# Designing a minibinder against the acetolactate synthase small subunit

The target is the small subunit of acetolactate synthase from the TACK group.

Target sequence: MSEEVYDFVVMDSKSRVTIPLKIRKILGLREGMKLLLIANSSKKELRIIPLLELQAKVYRLRIVMSDRPGVLARAASLLAEERVDLIMTESRTIRRGETAEWVIVADLSNCQLDVSALVERIKSLEFVKSVEITQMGYKPERGM

Starting binder sequence: HLRELEHEVEVWRNKDGKVVVRLRVRHEGEWYEAEVVLDTDSDNEIAAAMLDAAMELAAEIGIDVRAVPIVHRSEPGGPARLEFEMYETPPSQ

Computed backbone of the complex, before any changes:
């Protein structure tokens, strides 16, 4: 049986919520920790995934590739060789039988390649059509 | 609107020591199944195998899908617990 902890919070005028202390303790959340937010519009739910490294280098990659058997596994092998840890990924059909999209949220903290070198390695796979990469992070404008 | 697909995912090691990923999806009263067999210790590759199975089933059923493996680790480089979500997306127009 799963064990669930419930609490209620109120969002303030600046769209902030405080995660209650009990929940922070259960999940091991600490000040300065980066949190990945995943919004599920179908369920109207927000999932919060804490990142293990306080200084995690989190990137979002969008890879467009041929939609044929085994291409995702081959791409994942490359990422594993380069010590890229997947946090969350999704794949969807762009055009059935031709193209699929693979979106990856990944921790590059242990990756020895710089970002541009990693992208070139991924592009070298014959089934990859394009690669976009964005560093994920929070950057407040001025104050909070 | 995205609709969650009823599914079952199983991951185990067979007697040859290889990882087997089996995905079953129910669509319109019918069950569809795909398996991917890997010789790996990488959770990245296992998560990607879930995606490969999902895309194979999507093609067989004739639907567009969004498949989402999520990797949970209690410590860096440690064992991972894998979760999997799958949704049918509206057809492209």
């Amino acid at each position: 049986m799963s064990e669930e902890v419930y609490d209620f919070v109120v969002m303030d005028s600046k769209s902030r919520v405080t995660i209650p202390l009990k929940i922070r303790k259960i999940l091991g959340l600490r000040e300065g920790m980066k949190l990945l937010l995943i919004a599920n519009s179908s369920k109207k739910e927000l999932r919060i995934i804490p990142l293990l490294e306080l200084q995690a280098k989190v990137y979002r990659l969008r890879i467009v590739m041929s939609d044929r058997p085994g291409v995702l596994a081959r791409a994942a092998s490359l990422l594993a060789e380069e010590r890229v840890d997947l946090i969350m990924t999704e794949s969807r059909t762009i055009r059935r039988g031709e193209t699929a999209e693979w979106v990856i949220v990944a921790d590059l903290s242990n990756c020895q390649l710089d970002v541009s070198a990693l992208v070139e390695r991924i592009k070298s796979l014959e089934f990859v059509k394009s690669v976009e990469i964005t560093q994920m992070g929070y950057k407040p404008e001025r104050g909070m | 609107h995205l609709r969650e697909l009823e599914h079952e995912v199983e991951v185990w090691r067979n007697k040859d020591g290889k990882v087997v990923v089996r995905l079953r999806v129910r669509h319109e009263g019918e069950w569809y199944e795909a398996e991917v067999v890997l010789d790996t210790d990488s959770d990245n590759e296992i998560a990607a195998a879930m995606l490969d199975a999902a895309m194979e089933l999507a093609a067989e059923i004739g639907i567009d899908v969004r498949a989402v493996p999520i990797v949970h680790r209690s410590e860096p480089g440690g064992p991972a617990r894998l979760e999997f979500e799958m949704y049918e997306t509206p057809p492209s127009q």

The structures and effects described here are computed rather than measured, so they are plausible but untested predictions.

## 1. Asn44 to methionine

What does methionine do in place of Asn44, on the binder's first helix? It is predicted to be very helpful. Asparagine hydrogen-bonds to the backbone of target Val84 and Leu86 and rests against Leu86. Methionine gives up those bonds and settles among the target's Ala76, Leu79, Val84, Leu86, Trp102 and Ile104. This pocket is hydrophobic, so filling it with a flexible, nonpolar chain probably outweighs the lost bonds. The mutant becomes the best design so far.

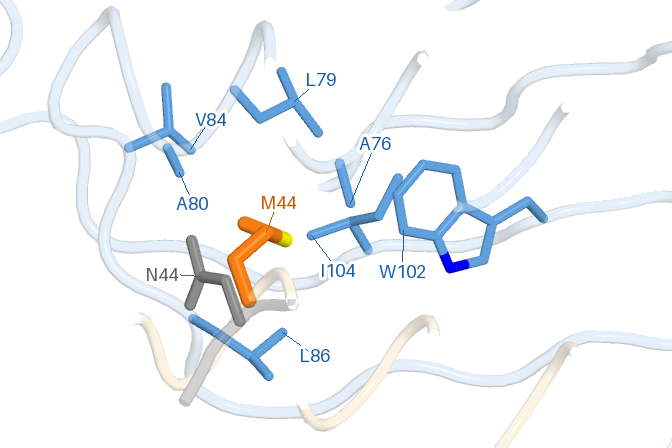
Methionine (orange) in place of binder Asn44 (gray), with target residues in blue, including Leu79, Leu86 and Trp102. Only one of the repeated predictions is pictured each time, with dashes for its possible hydrogen bonds; the description keeps to bonds found in a majority of the models.

## 2. Met44 to phenylalanine

How does phenylalanine fare in place of the binder's Met44? The substitution is predicted to be harmful. The ring meets the same target residues as methionine, so the contacts alone do not explain the loss. A broad, rigid side chain may fit the pocket less comfortably than one that can bend. Met44 stays.

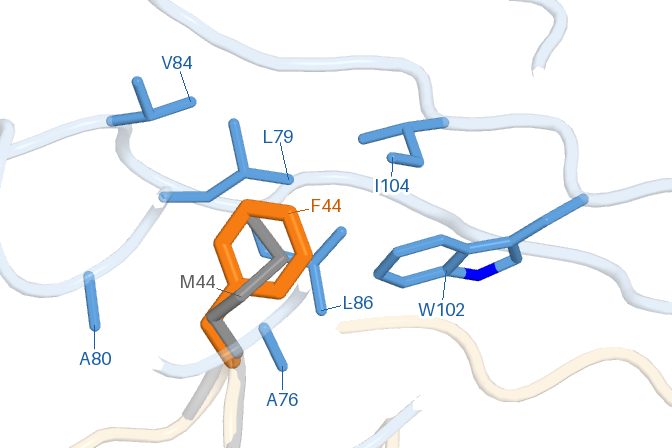
Phenylalanine in place of binder Met44, with target Leu79, Val84, Leu86 and Trp102.

## 3. Met44 to tyrosine

And tyrosine in place of the binder's Met44? This is predicted to be very harmful. Methionine sits in the pocket, whereas the mutant cannot be placed reliably on the target, leaving no new contacts to interpret. Tyrosine may combine the awkward bulk of phenylalanine with the cost of burying a hydroxyl. Methionine is kept.

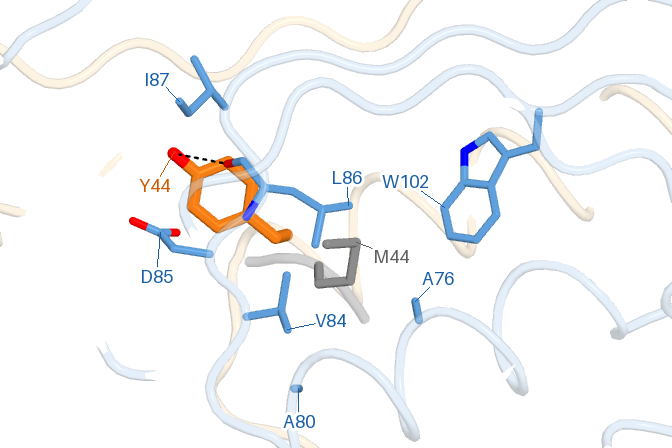
Tyrosine in place of binder Met44, with target Val84, Asp85, Leu86 and Trp102.

## 4. Leu2 to tyrosine

What about tyrosine in place of Leu2, in the loop that begins the binder? The prediction is that it is harmless, with no real gain. Leu2 hydrogen-bonds through its backbone to target Ser42, which tyrosine only grazes. That bond apparently contributes little, and the substitution is set aside.

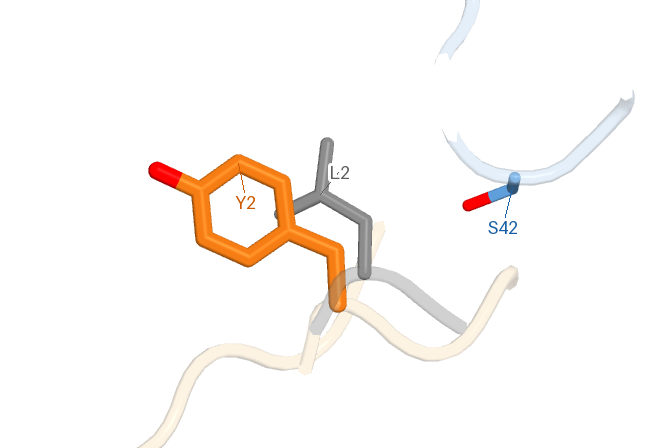
Tyrosine in place of binder Leu2, with target Ser42.

## 5. Met44 to isoleucine

How does isoleucine compare in place of the binder's Met44? It is predicted to be neutral. Isoleucine keeps contact with target Leu79, Leu86 and Trp102 and adds Ala80, while losing Ala76, Val84 and Ile104. The pocket seems to accept different aliphatic shapes more readily than aromatic rings. With nothing gained, Met44 remains.

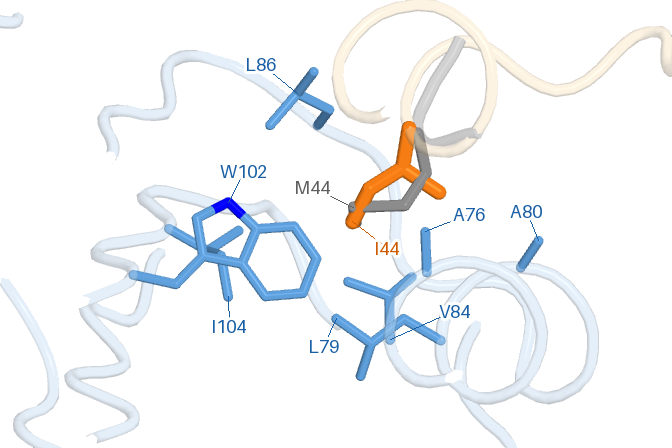
Isoleucine in place of binder Met44, with target Leu79, Ala80, Leu86 and Trp102.

## 6. Val65 to tyrosine

What happens with tyrosine in place of Val65, on the binder's fourth strand? The predicted effect is very helpful. Valine only skims Ser91, Arg92 and Thr93 on a target strand. Tyrosine lies against Ser91 and Arg92, hydrogen-bonds to Ser91, and uses its backbone to bond with Thr93, including the main-chain pairing typical of a β-sheet.

Elsewhere, binder Asp52 picks up hydrogen bonds to the backbone of target Gly70 and Leu72, while binder Leu2 and Val68 lose their respective contacts with target Ser42 and Met88. Tyrosine may secure this end of the strand and help seat the helix too. It joins Met44 in the best design so far.

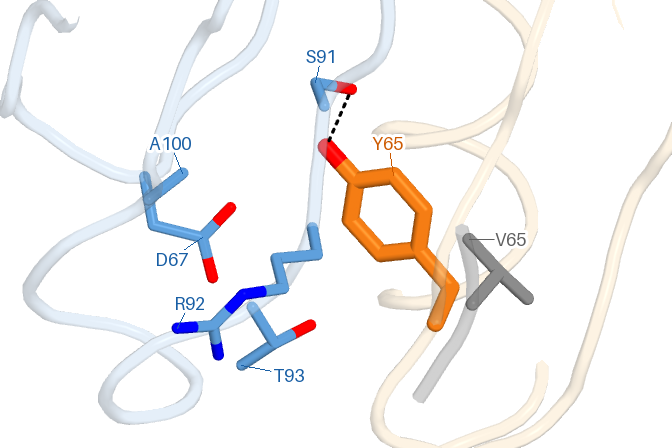
Tyrosine in place of binder Val65, with target Ser91, Arg92 and Thr93.

## 7. Asp64 to asparagine

Does asparagine in place of Asp64, in the adjoining binder loop, make a difference? It is predicted to be harmless but no improvement. Both side chains rest on target Thr93, but the uncharged amide loses the salt bridge to target Arg96. That bridge may be worth little because water competes for both charges. Asp64 stays.

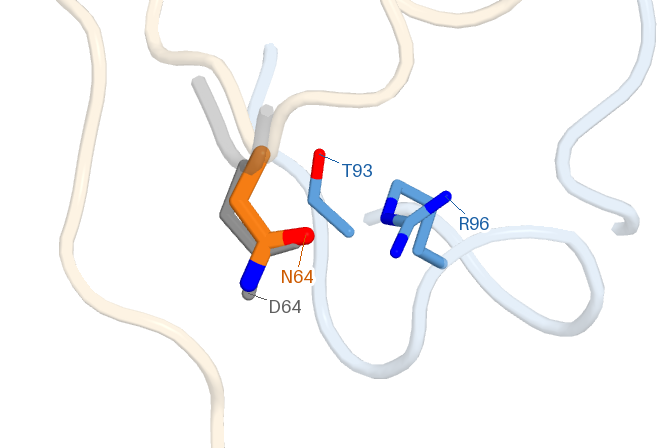
Asparagine in place of binder Asp64, with target Thr93 and Arg96.

## 8. Val71 to phenylalanine

What would you expect of phenylalanine in place of Val71, further along the binder's fourth strand? The prediction is neutral. Valine leans on target Leu86, whereas phenylalanine only brushes target Ile87. Binder Ile70 meanwhile gains contact with target Arg47, which may offset the loss. The design keeps valine.

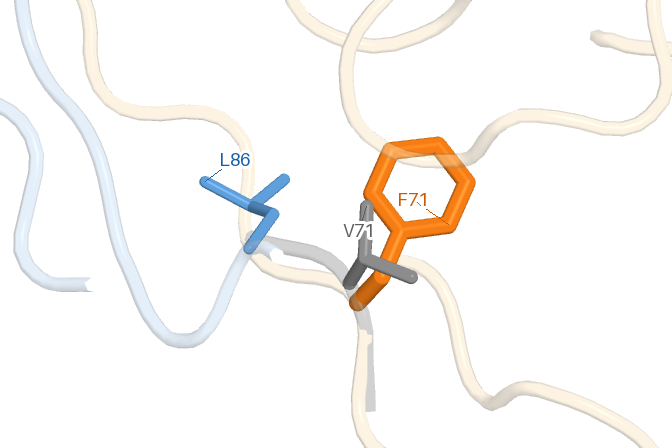
Phenylalanine in place of binder Val71, with target Leu86.

## 9. Ile63 to arginine

How about arginine in place of Ile63, in a binder loop? This mutant is predicted to be neither helpful nor harmful. Isoleucine scarcely reaches target Thr93 and Arg96, and arginine makes only slight contact with Arg96, probably too little for the like charges to matter. Binder Tyr65 gains packing against target Thr93, and binder Pro76 leaves target Leu52. Ile63 is retained.

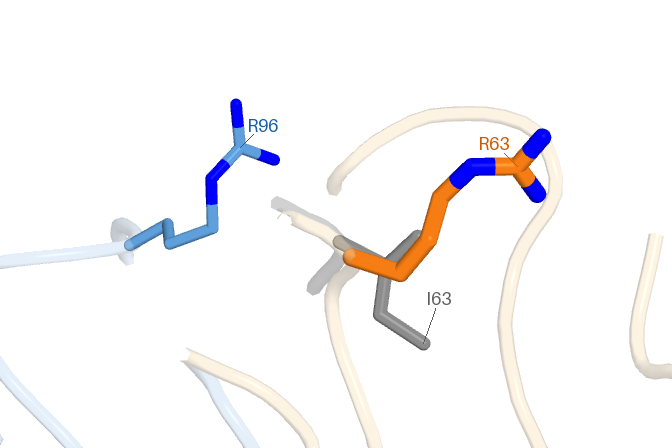
Arginine in place of binder Ile63, with target Arg96.

## 10. Asp64 to serine

What comes of serine in place of the binder's Asp64? It is predicted to be harmless, without benefit. Like asparagine, serine holds the contact with target Thr93 and drops the salt bridge to Arg96. Together these mutants suggest that the charge is dispensable, though neither replaces aspartate.

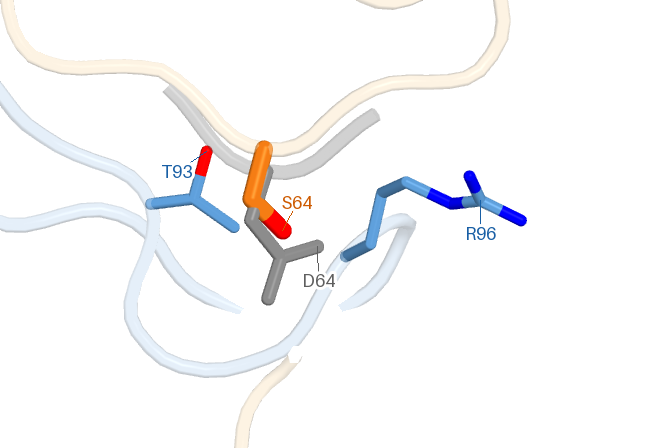
Serine in place of binder Asp64, with target Thr93 and Arg96.

## 11. Glu4 to aspartate

What does aspartate do in place of Glu4, in the binder's opening loop? No real change is predicted. Glutamate forms a salt bridge with target Lys43, while aspartate, one carbon shorter, has no lasting contact with the target. This bridge also appears to bear little load. Glu4 stays.

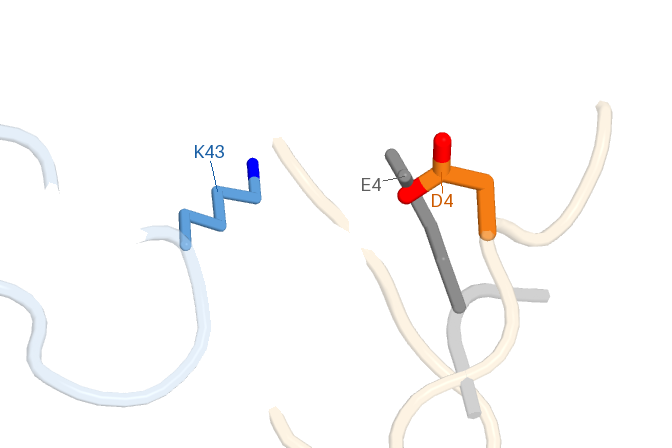
Aspartate in place of binder Glu4, with target Lys43.

## 12. Ile70 to glutamine

How does the binder's fourth strand take glutamine in place of Ile70? The substitution is predicted to be neutral. Isoleucine just grazes target Arg47, and glutamine hydrogen-bonds to it. However, binder Glu4 loses its bridge to target Lys43, binder Glu45 its hydrogen bond to target Ser77, and binder Pro76 its contact with target Leu52. Gain and losses may cancel, and isoleucine is kept.

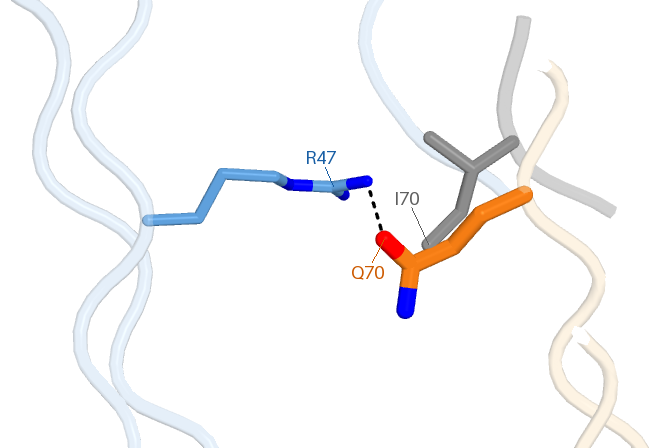
Glutamine in place of binder Ile70, with target Arg47.

## 13. Glu75 to asparagine

Does asparagine in place of Glu75, in a binder loop, change anything? It is predicted to be harmless, and no more than that. Either residue makes only glancing contact with target Leu52, so there seems little to win or lose by removing the charge. The mutant is not carried forward.

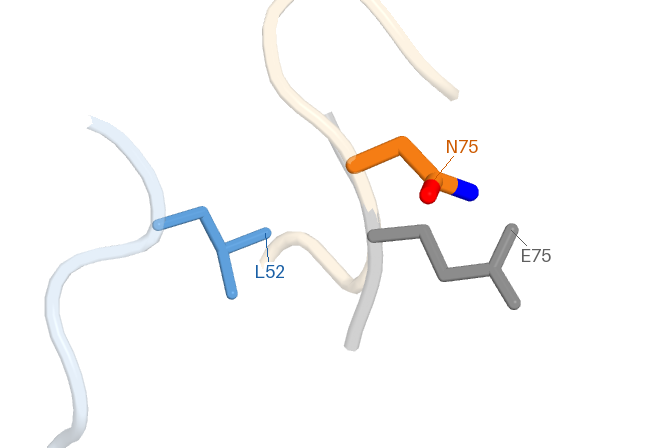
Asparagine in place of binder Glu75, with target Leu52.

## 14. Asp43 to threonine

What about threonine in place of Asp43, on the binder's first helix? A very harmful effect is predicted. Aspartate hardly meets target Leu86, yet the mutant has no dependable modelled position on the target. Direct contacts do not account for this. Aspartate may stabilize the helix that presents the binder's Met44, in a way that β-branched threonine cannot here. Asp43 stays.

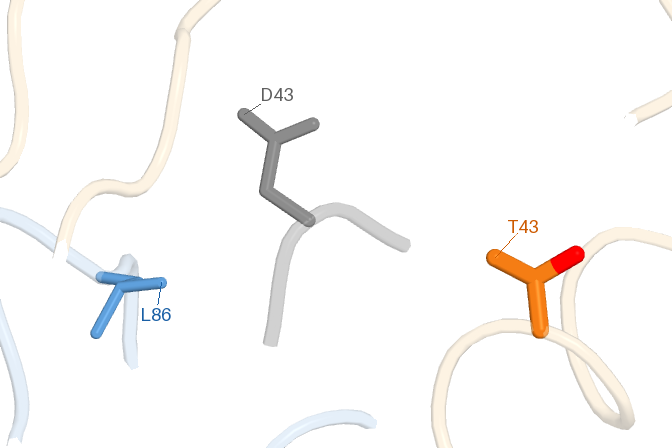
Threonine in place of binder Asp43, with the mutant overlaid on the earlier design's pose beside target Leu86.

## 15. Glu85 to serine

What follows from serine in place of Glu85, on the binder's fifth strand? The predicted result is neutral. In the best design so far, glutamate only brushes target Asn40, and serine finds no consistent partner. Binder Asp52 also loses its bond to the backbone of target Leu72, at no evident cost. Glutamate remains.

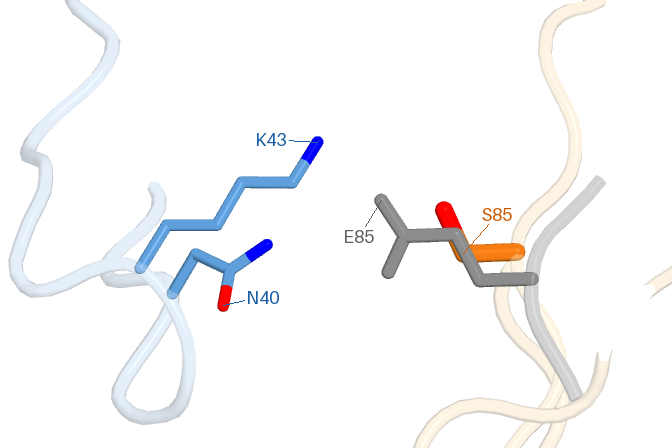
Serine in place of binder Glu85, with target Asn40 and Lys43.

## 16. Gly62 to tyrosine

How does tyrosine do in place of Gly62, in a binder loop? It is predicted to be harmless, with no advantage. The backbone hydrogen bond to target Arg96 survives, and both the new ring and binder Asp64 now lie against that arginine. Binder Ile70 also meets target Arg47. Extra contact with a flexible loop arginine seems to count for little, and glycine is kept.

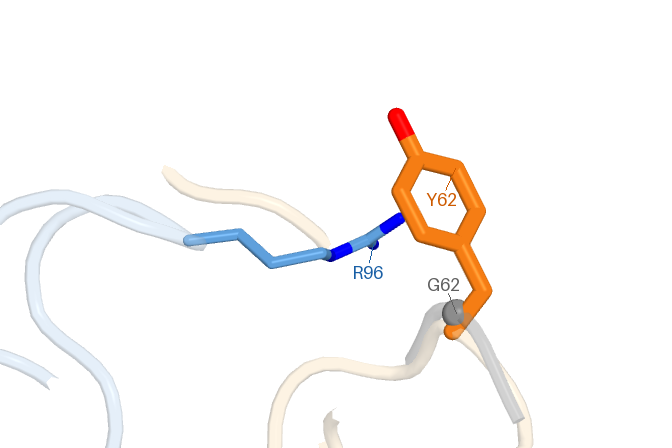
Tyrosine in place of binder Gly62, with target Arg96.

## 17. Tyr65 to leucine

What happens with leucine in place of the binder's Tyr65? It is predicted to be very harmful. Leucine merely skims target Ser91 and Arg92, losing tyrosine's close packing and its hydrogen bonds to Ser91 and Thr93. Binder Asp52 also loses the contacts with target Gly70 and Leu72 that it gained alongside tyrosine. Since valine fares poorly too, hydrophobicity alone seems insufficient, though these mutants do not separate the ring's role from the hydroxyl's. Tyr65 stays.

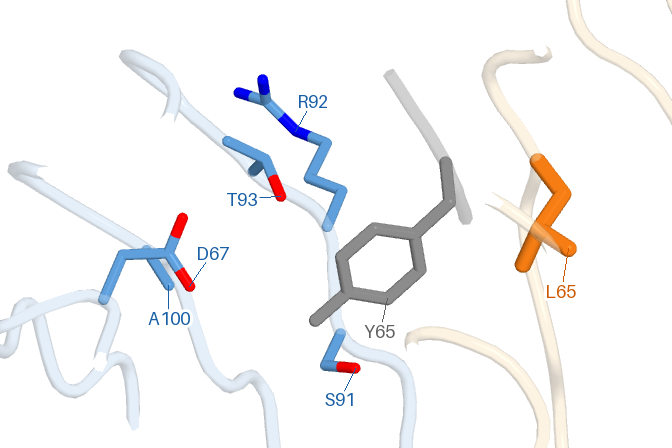
Leucine in place of binder Tyr65, with target Ser91, Arg92 and Thr93.

## 18. Pro69 to valine

What would you expect of valine in place of Pro69, midway along the binder's fourth strand? It is predicted to be helpful. In the best design so far, proline simply rests on target Thr89. Valine keeps that contact and adds a hydrogen bond between their backbones. Binder Leu51, Val68 and Ile70 gain packing against target Thr89, Met88 and Ile38 respectively, although binder Met44 loses target Trp102.

Proline can accept a backbone hydrogen bond, as it does in the starting design, but cannot donate one. Valine can do both and favors β-strands, so it probably allows more regular pairing. The substitution is kept.

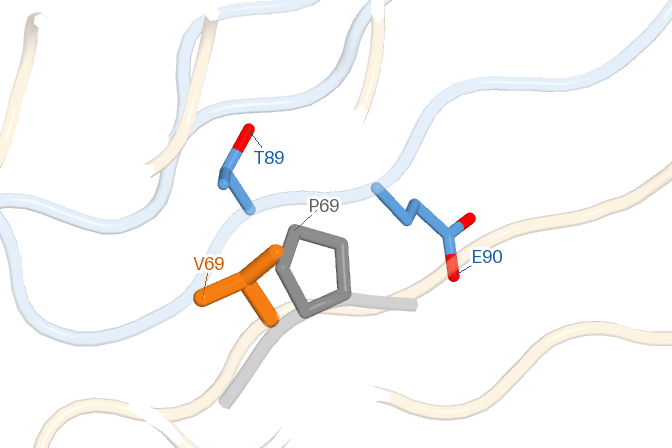
Valine in place of binder Pro69, with target Thr89 and Glu90.

## What this target wants from a binder

The best design overall has methionine in place of Asn44, tyrosine in place of Val65 and valine in place of Pro69, and is predicted to be far better than the start.

Final binder sequence: HLRELEHEVEVWRNKDGKVVVRLRVRHEGEWYEAEVVLDTDSDMEIAAAMLDAAMELAAEIGIDYRAVVIVHRSEPGGPARLEFEMYETPPSQ

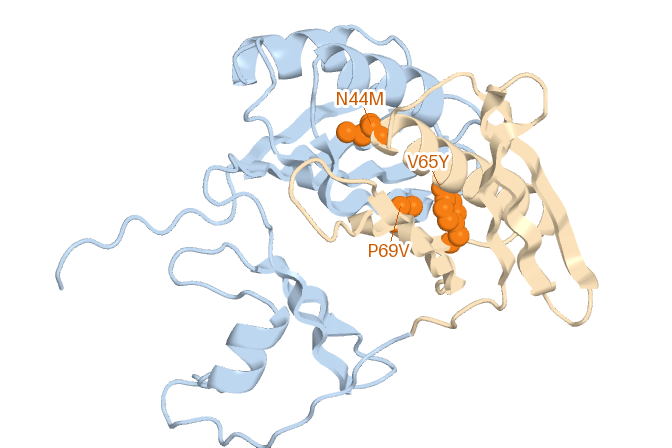
The whole final complex, with the target pale blue, the binder pale orange and the side chains that differ from the start as orange spheres.

The predictions favor an interface carried by a helix and a strand. On the helix, binder position 44 needs an aliphatic side chain, methionine or isoleucine, for the pocket around target Leu79 and Leu86. Binder Asp43 is best retained despite its slight contact. Binder Glu45, Ala48, Leu51, Asp52 and Met55 also line the modelled interface, but no mutant tests them directly.

The binder's fourth strand pairs with the target from Ile87 to Thr93. Here the predictions favor tyrosine at binder position 65, against target Ser91 and Arg92, and a good strand former such as valine at 69. The loop salt bridges to target Lys43 and Arg96 each appear optional.

The binder residues to avoid, by these predictions, are asparagine, phenylalanine and tyrosine at 44, threonine at 43, valine and leucine at 65, and proline at 69.